# Substitutions in a minibinder against a Tissierella Se/S carrier-like protein

The surface this binder covers is built from part of a helix, neighbouring strands and several loops. It offers a nonpolar patch of isoleucine, proline and leucine, bordered by exposed backbone groups, a glutamate and two arginines. It belongs to the putative Se/S carrier protein-like domain-containing protein from Tissierella.

Target sequence: MNKEVYGVATYKSTHHTIQAEGVFKEKGINFRTIPTPREITVSCGLAIIFPIDDLPKVEEIIDSNEINIDSIYKYTKNGSNNKAEKLR

Starting minibinder, 63 residues: GLSFDEMIEIFEEYAKRGKNKRLAEMGIKYGREYYEEREEYDEDIVRRAFYNILRELEEAENQ

Here is the predicted structure of the unmutated complex.
Amino acid sequence: MNKEVYGVATYKSTHHTIQAEGVFKEKGINFRTIPTPREITVSCGLAIIFPIDDLPKVEEIIDSNEINIDSIYKYTKNGSNNKAEKLR
Amino acid sequence: GLSFDEMIEIFEEYAKRGKNKRLAEMGIKYGREYYEEREEYDEDIVRRAFYNILRELEEAENQ
Repeated sequence: MNKEVYGVATYKSTHHTIQAEGVFKEKGINFRTIPTPREITVSCGLAIIFPIDDLPKVEEIIDSNEINIDSIYKYTKNGSNNKAEKLR
Repeated sequence: GLSFDEMIEIFEEYAKRGKNKRLAEMGIKYGREYYEEREEYDEDIVRRAFYNILRELEEAENQ
């Protein structure tokens, strides 16, 4: 089984998640909108997953106030053993 | 609880007659995608996403 590491951005509402999709598309970030992973317990039902290597670019977007995120997690998928580590 | 078809029908009614068509349409879009990909996503997580979107939609419709 291969370990996969992603960034997951969470939002307080679906409306904020949809707004962030537009910004991620504009910035050319390869992302998917997913059901919030089970390991993340405080969030709306949708989150955005993206390659961990794009984390610096996502952080720039957050710092410029272009999106309204709740939290960012480092999400590790290792077969059936997934975990989320809150980054901010 | 509601079946998948019943949840989609609720969102479709809001998309047709509600004030917040964009949110209702996103509920339809993601609900169908996640249910079709339910081998990748647990059904209860998909249902949670549906109910969260529906709650937001109902709250927005009442404002």

The binder's second helix lays L23, M26, Y30 and Y34 across this surface, while its E37 and E40 pair with target R32. A loop carrying Y41 and D42 leads into the binder's third helix, whose contacts run from D44, beside target R38, to E56, beside target T14.

All structures and binding effects here come from computation, not measurement. Each step makes substitutions in the incumbent, the best design so far, and is judged against it.

## Step 1: L23->Y + Y34->L + R48->S

The predicted effect of L23->Y + Y34->L + R48->S is negative. In the incumbent, L23 touches target T14, Y34 lies over target T33, I34, P35 and L46, and Y34 and R48 both hydrogen-bond to the target backbone. Shorter side chains at 34 and 48 may lose that reach, but the variant cannot be placed reliably. The starting design stays.

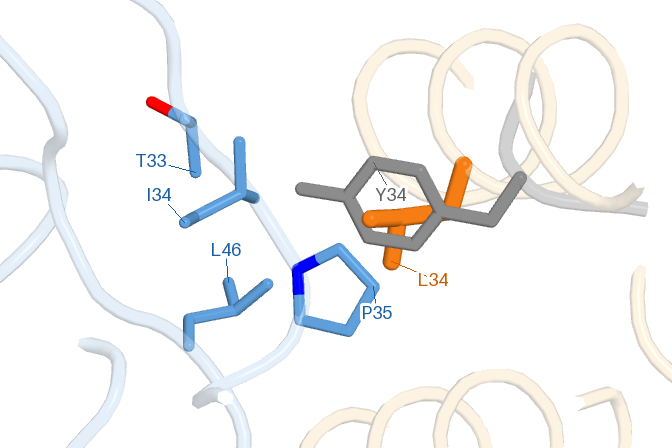
Binder Y34->L beside target T33, I34, P35 and L46, with the old side chain gray, the new one orange and target residues blue. Dashes in these pictures mark polar contacts in a single prediction; some don't hold up in repeat predictions, and the text doesn't count them.

## Step 2: Y41->E + I45->Q

For Y41->E + I45->Q, the predicted effect is strongly negative. Binder Y41 covers target I34 and P35, and binder I45 meets target P35 and R38. The variant's position is uncertain, but two polar replacements plausibly make a poor cover for the nonpolar proline ring.

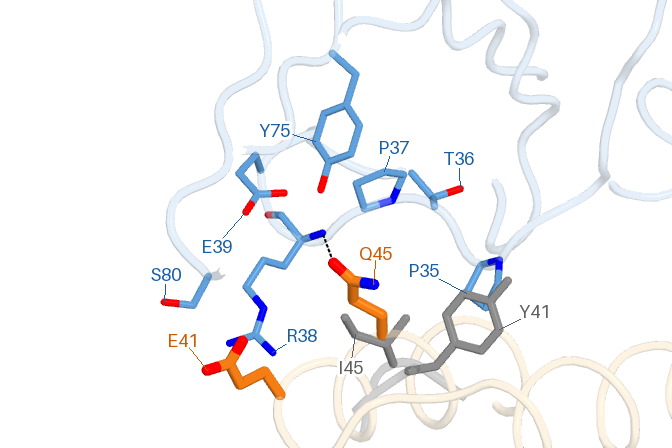
Binder Y41->E + I45->Q near target P35, T36, P37 and R38.

## Step 3: Y34->R + N52->R

Y34->R + N52->R has a strongly negative predicted effect. Binder Y34 occupies the nonpolar patch, and N52 sits against target G45. Long, positive side chains may suit neither place, though there is no dependable model of the new complex to confirm this.

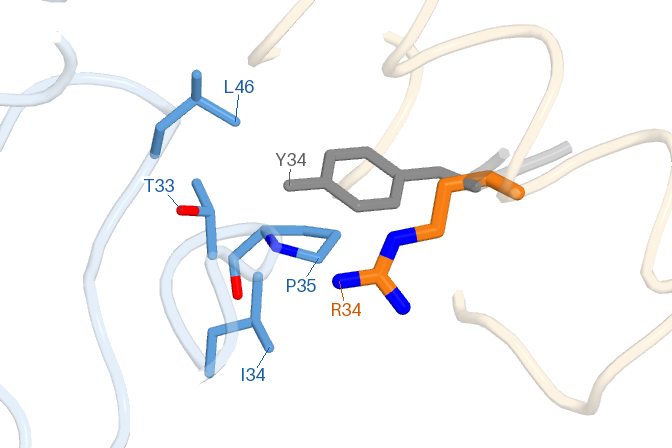
Binder Y34->R, laid onto the earlier pose, with target T33, I34, P35 and L46.

## Step 4: E56->Q

With E56->Q alone, the predicted effect is negative. Binder E56 rests against target S13 and T14, hydrogen-bonding to both the side chain and backbone of the latter. Glutamine has similar length but no charge, suggesting that the carboxylate matters. The variant's own contacts are unresolved.

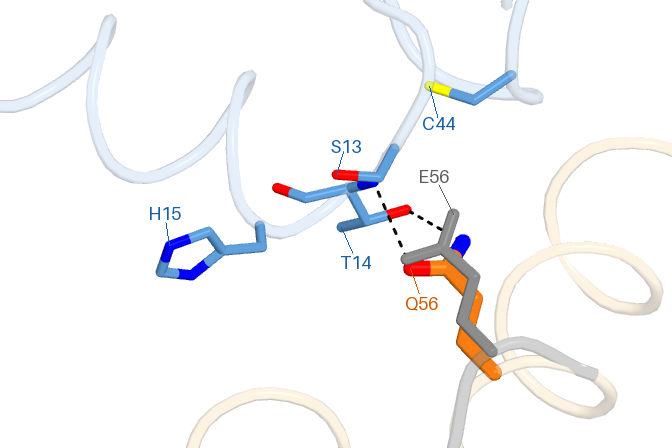
Binder E56->Q beside target S13, T14, H15 and C44.

## Step 5: I45->L

The predicted effect of I45->L is positive, and this variant becomes the incumbent. In the third helix, leucine keeps the contact with target R38 and trades target P35 for P37. Further along, binder A49 reaches target L46, N52 exchanges simple contact with target G45 for a hydrogen bond to its backbone, and E56 bonds to the backbone of target H15. Leucine branches farther from the main chain than isoleucine, which may let the whole helix settle better.

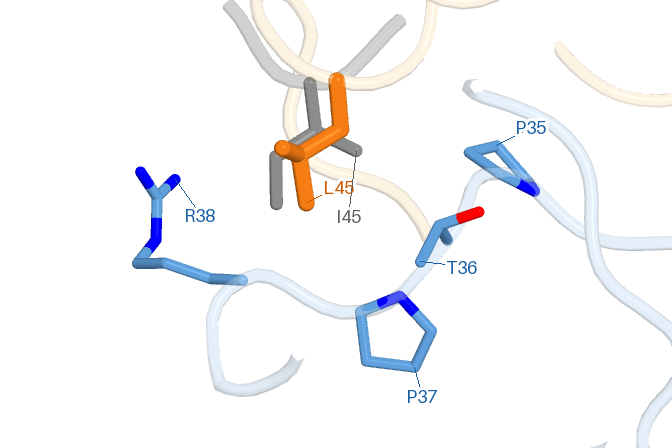
Binder I45->L with target P35, T36, P37 and R38.

## Step 6: Y41->E + L45->V

Y41->E + L45->V gives a negative predicted effect. Binder position 41 gives up a hydrogen bond to target R32 and contact with target I34 and P35, making only a backbone hydrogen bond to target R38. Valine touches target P35 in place of P37, and the newly gained bonds to target G45 and H15 disappear. Either substitution could be responsible.

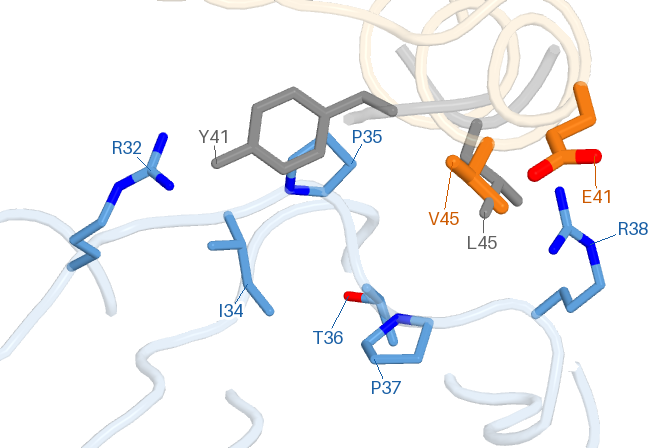
Binder Y41->E + L45->V with target R32, I34, P35, P37 and R38.

## Step 7: Y34->F + D44->E

For Y34->F + D44->E, the predicted effect is positive, and both enter the incumbent. Phenylalanine still covers target T33, I34, P35 and L46 without tyrosine's hydrogen bonds, so the hydroxyl appears dispensable. Binder E44 forms a salt bridge with target R38, which D44 no longer held consistently. The A49 contact and N52 bond gained in step 5 are lost. The improvement cannot be assigned to either substitution alone.

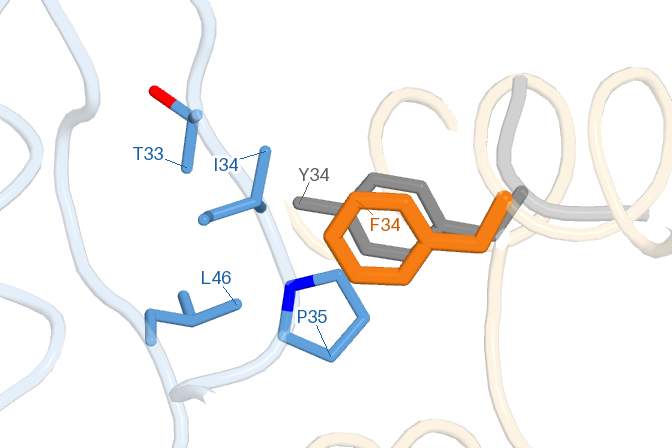
Binder Y34->F against target T33, I34, P35 and L46.

## Step 8: E56->Q

In the new incumbent, E56->Q has a strongly negative predicted effect. Glutamine keeps the hydrogen bonds to target T14 but loses the close fit against target S13 and T14. Binder Y30 also parts from target I18, and binder I53 from target T14. Because target T14 lies at the start of a helix, where backbone NH groups favor negative charge, a neutral amide may be a weaker partner.

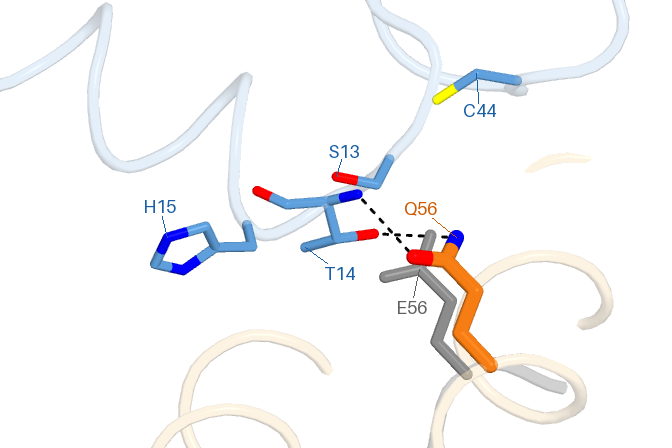
Binder E56->Q with target S13, T14, H15 and C44.

## Step 9: M26->L + Y30->N + V46->W

The predicted effect of M26->L + Y30->N + V46->W is strongly negative. In the incumbent, M26 meets target I18, Y30 spans target I18, E21, T33 and L46, and V46 only grazes target P35. Asparagine could leave a gap and tryptophan could crowd the interface, but no trustworthy arrangement emerges to distinguish these possibilities.

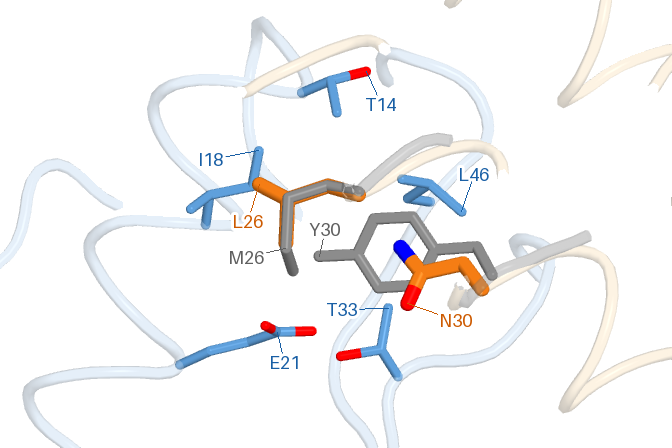
Binder M26->L + Y30->N, laid onto the earlier pose, with target T14, I18, E21, T33 and L46.

## Step 10: G27->A + I28->V + Y30->M

G27->A + I28->V + Y30->M is strongly negative in its predicted effect. Binder positions 27 and 28 make no lasting contact before or after. Methionine loses tyrosine's hydrogen bond to target E21 and lies against target P35 and L46. The binder shifts, taking F34 away from target T33, I34 and P35, which suggests that Y30 helps hold the second helix in register.

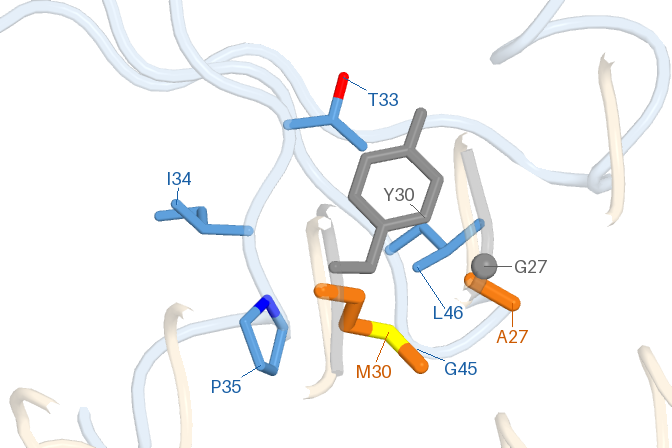
Binder G27->A + Y30->M, with the old binder laid onto the new pose, near target T33, I34, P35 and L46.

## Step 11: R32->K + E56->Q

Together, the binder substitutions R32->K + E56->Q have a strongly negative predicted effect. Binder position 32 does not engage the target as either residue. The contact losses repeat those of step 8, so the missing carboxylate at 56 is the likely cause.

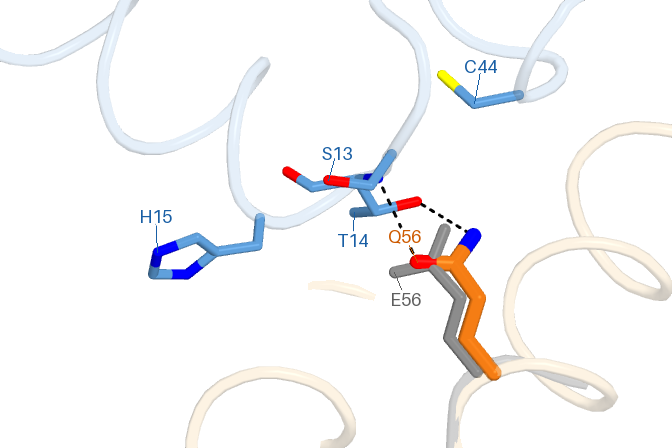
Binder E56->Q near target S13, T14, H15 and C44.

## Step 12: K29->R + Y30->K

For K29->R + Y30->K, the predicted effect is strongly negative. Binder position 29 stays off the target, while K30 retains none of tyrosine's contacts and the binder docks differently. Lysine might seem a natural partner for target E21, but no steady salt bridge forms, and its flexible chain probably cannot replace the ring's broad face.

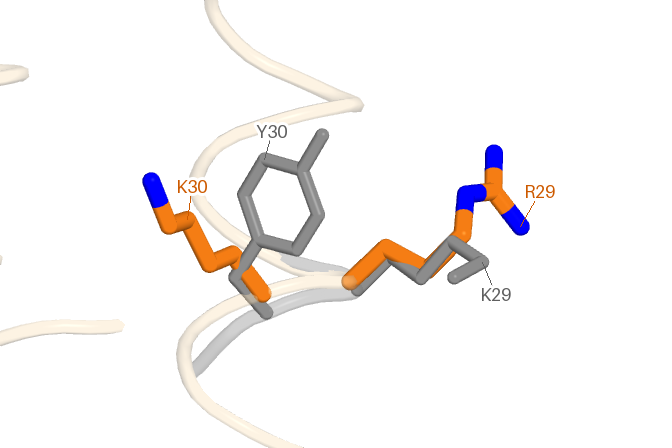
Binder K29->R + Y30->K, with the old binder laid onto the new pose and no target residue near enough to draw.

## Step 13: F34->W + A49->E

F34->W + A49->E produces a strongly negative predicted effect. Binder F34 fits over the nonpolar patch, and A49 lightly brushes target G45 and L46. A larger ring may not fit, and glutamate may bury a charge where there is little room. Both remain conjectures, since the variant's placement is unreliable.

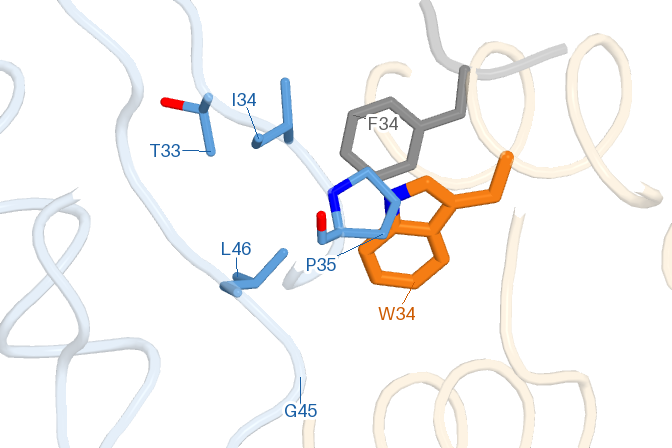
Binder F34->W with target T33, I34, P35, G45 and L46.

## Step 14: L23->M + E40->V + E56->D

The predicted effect of L23->M + E40->V + E56->D is negative. Methionine adds contact with target I18, but valine abolishes a salt bridge to target R32. Aspartate preserves the charge and the hydrogen bonds to target T14 while falling short of target S13. Binder Y30 gains a bond to target T33 but leaves target I18 and L46. The losses apparently outweigh the gains.

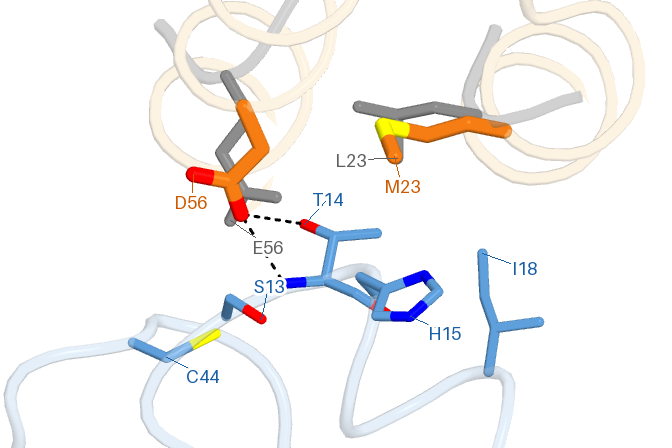
Binder L23->M + E56->D with target S13, T14, H15 and I18.

## Step 15: M26->F

On its own, M26->F has a negative predicted effect. Methionine touches only target I18, whereas phenylalanine also reaches target T14, E21 and L46. Despite some gains elsewhere, binder Y30 loses target I18, E40 loses its salt bridge to target R32, and L45 loses target P37. The rigid ring may win its contacts at the expense of the wider fit.

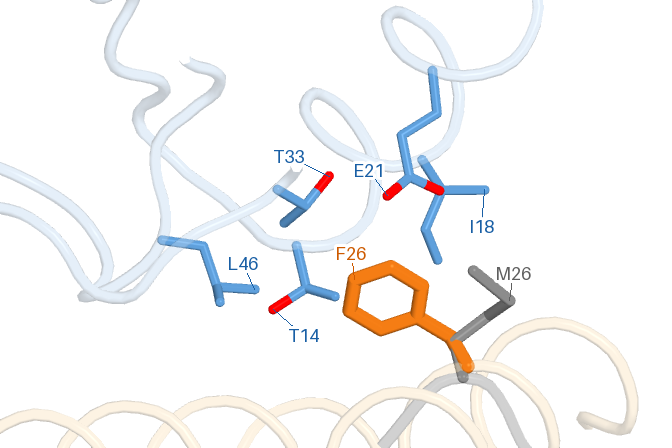
Binder M26->F among target T14, I18, E21, T33 and L46.

## Step 16: F34->I + E37->W + A49->N

With F34->I + E37->W + A49->N, the predicted effect is strongly negative. These substitutions remove the ring over target P35, remove an acidic partner of target R32, and put a larger, polar group at the position facing target G45 and L46. Any could be costly, and the variant finds no well-defined position on the target.

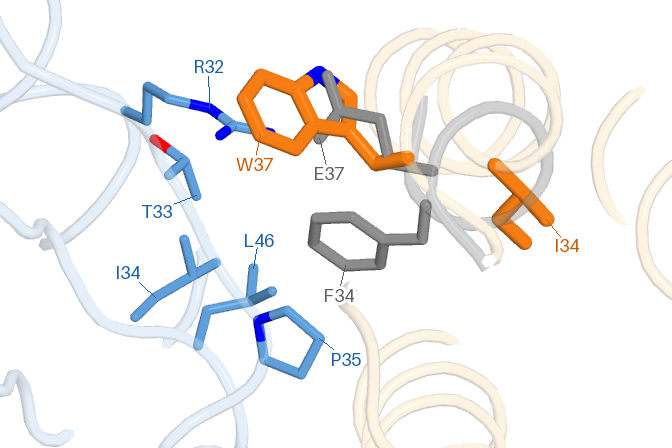
Binder F34->I + E37->W, laid onto the earlier pose, with target R32, T33, I34, P35 and L46.

## Step 17: F34->N + E56->M

F34->N + E56->M carries a strongly negative predicted effect. A small polar residue replaces the ring on the nonpolar patch, while a nonpolar one replaces the hydrogen-bonding partner of target T14. The chemistry seems mismatched at both sites, although the new contacts cannot be established.

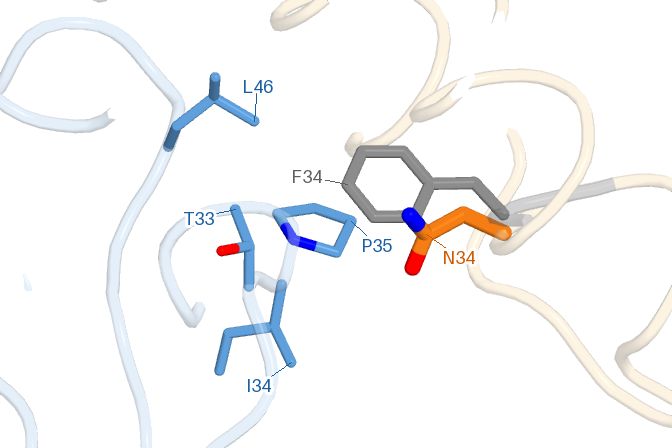
Binder F34->N, laid onto the earlier pose, with target T33, I34, P35 and L46.

## Step 18: K29->R + G31->A + E44->D

The predicted effect of K29->R + G31->A + E44->D is positive, and all three pass into the incumbent. Binder positions 29 and 31 have no consistent target partner, and D44 maintains the salt bridge to target R38. Binder A49 gains contact with target L46, while binder L45, R48 and I53 lose contact with target P37, T36 and L46, respectively. These contacts do not explain the gain. Alanine may stabilize the second helix relative to glycine, but it is not tested alone.

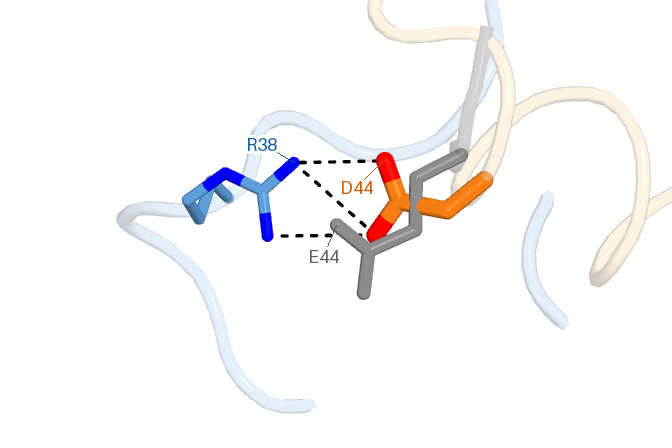
Binder E44->D beside target R38.

## Step 19: N20->D + M26->F + G27->A

For N20->D + M26->F + G27->A, the predicted effect is negative. Binder D20, in a loop, gains a hydrogen bond to target H15, as does E56, while A27 stays clear of the target. Binder F26 again spreads over target T14, I18, E21 and L46. The added contacts do not account for the result, though it agrees with that of M26->F alone.

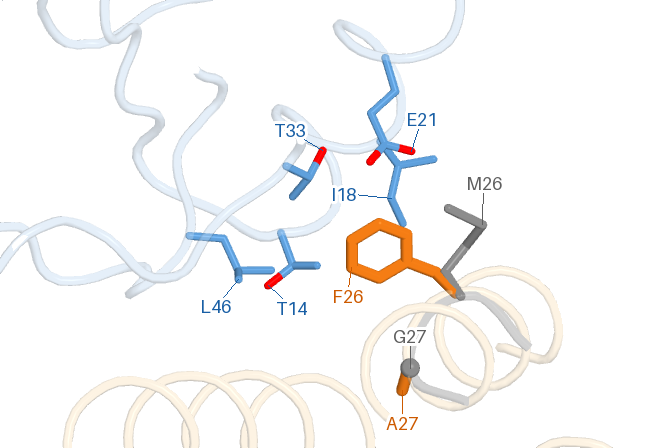
Binder M26->F + G27->A with target T14, I18, E21, T33 and L46.

## The final design

The best design is the incumbent from step 18: GLSFDEMIEIFEEYAKRGKNKRLAEMGIRYAREFYEEREEYDEDLVRRAFYNILRELEEAENQ

It differs from the start by K29->R + G31->A + Y34->F + I45->L, with position 44 back at aspartate. The combined predicted effect is strongly positive, and the interface is modelled with confidence.

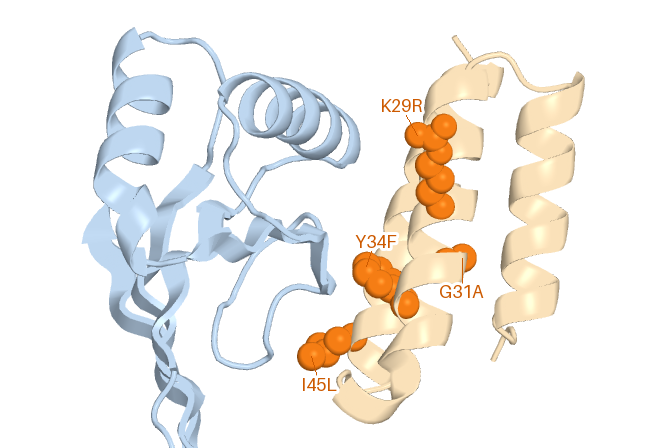
The final complex, with the target pale blue, the binder pale orange and side chains that differ from the start as orange spheres.

## What this target wants from a binder

The predictions favor an aromatic centre on the binder's second helix. Tyrosine at 30 covers target T33 and L46 while hydrogen-bonding to target E21, and phenylalanine at 34 covers the patch around target P35. Binder Y41 extends that cover. Every variant that removes one of these rings fares worse, although each also carries other substitutions.

On the third helix, single substitutions give the clearest evidence: leucine is favored over isoleucine at 45, and glutamate over glutamine at 56, where the charge faces the backbone of target T14 and H15. The favored design also keeps an acidic rim, with E37 and E40 facing target R32 and D42 and D44 facing target R38. Either aspartate or glutamate can form the bridge from 44.

The predictions disfavor phenylalanine in place of binder M26, despite its extra contacts. Less directly, they argue against tryptophan at 34, polar replacements at 41 and 45, and larger polar residues in place of A49, which sits close to target G45 and L46.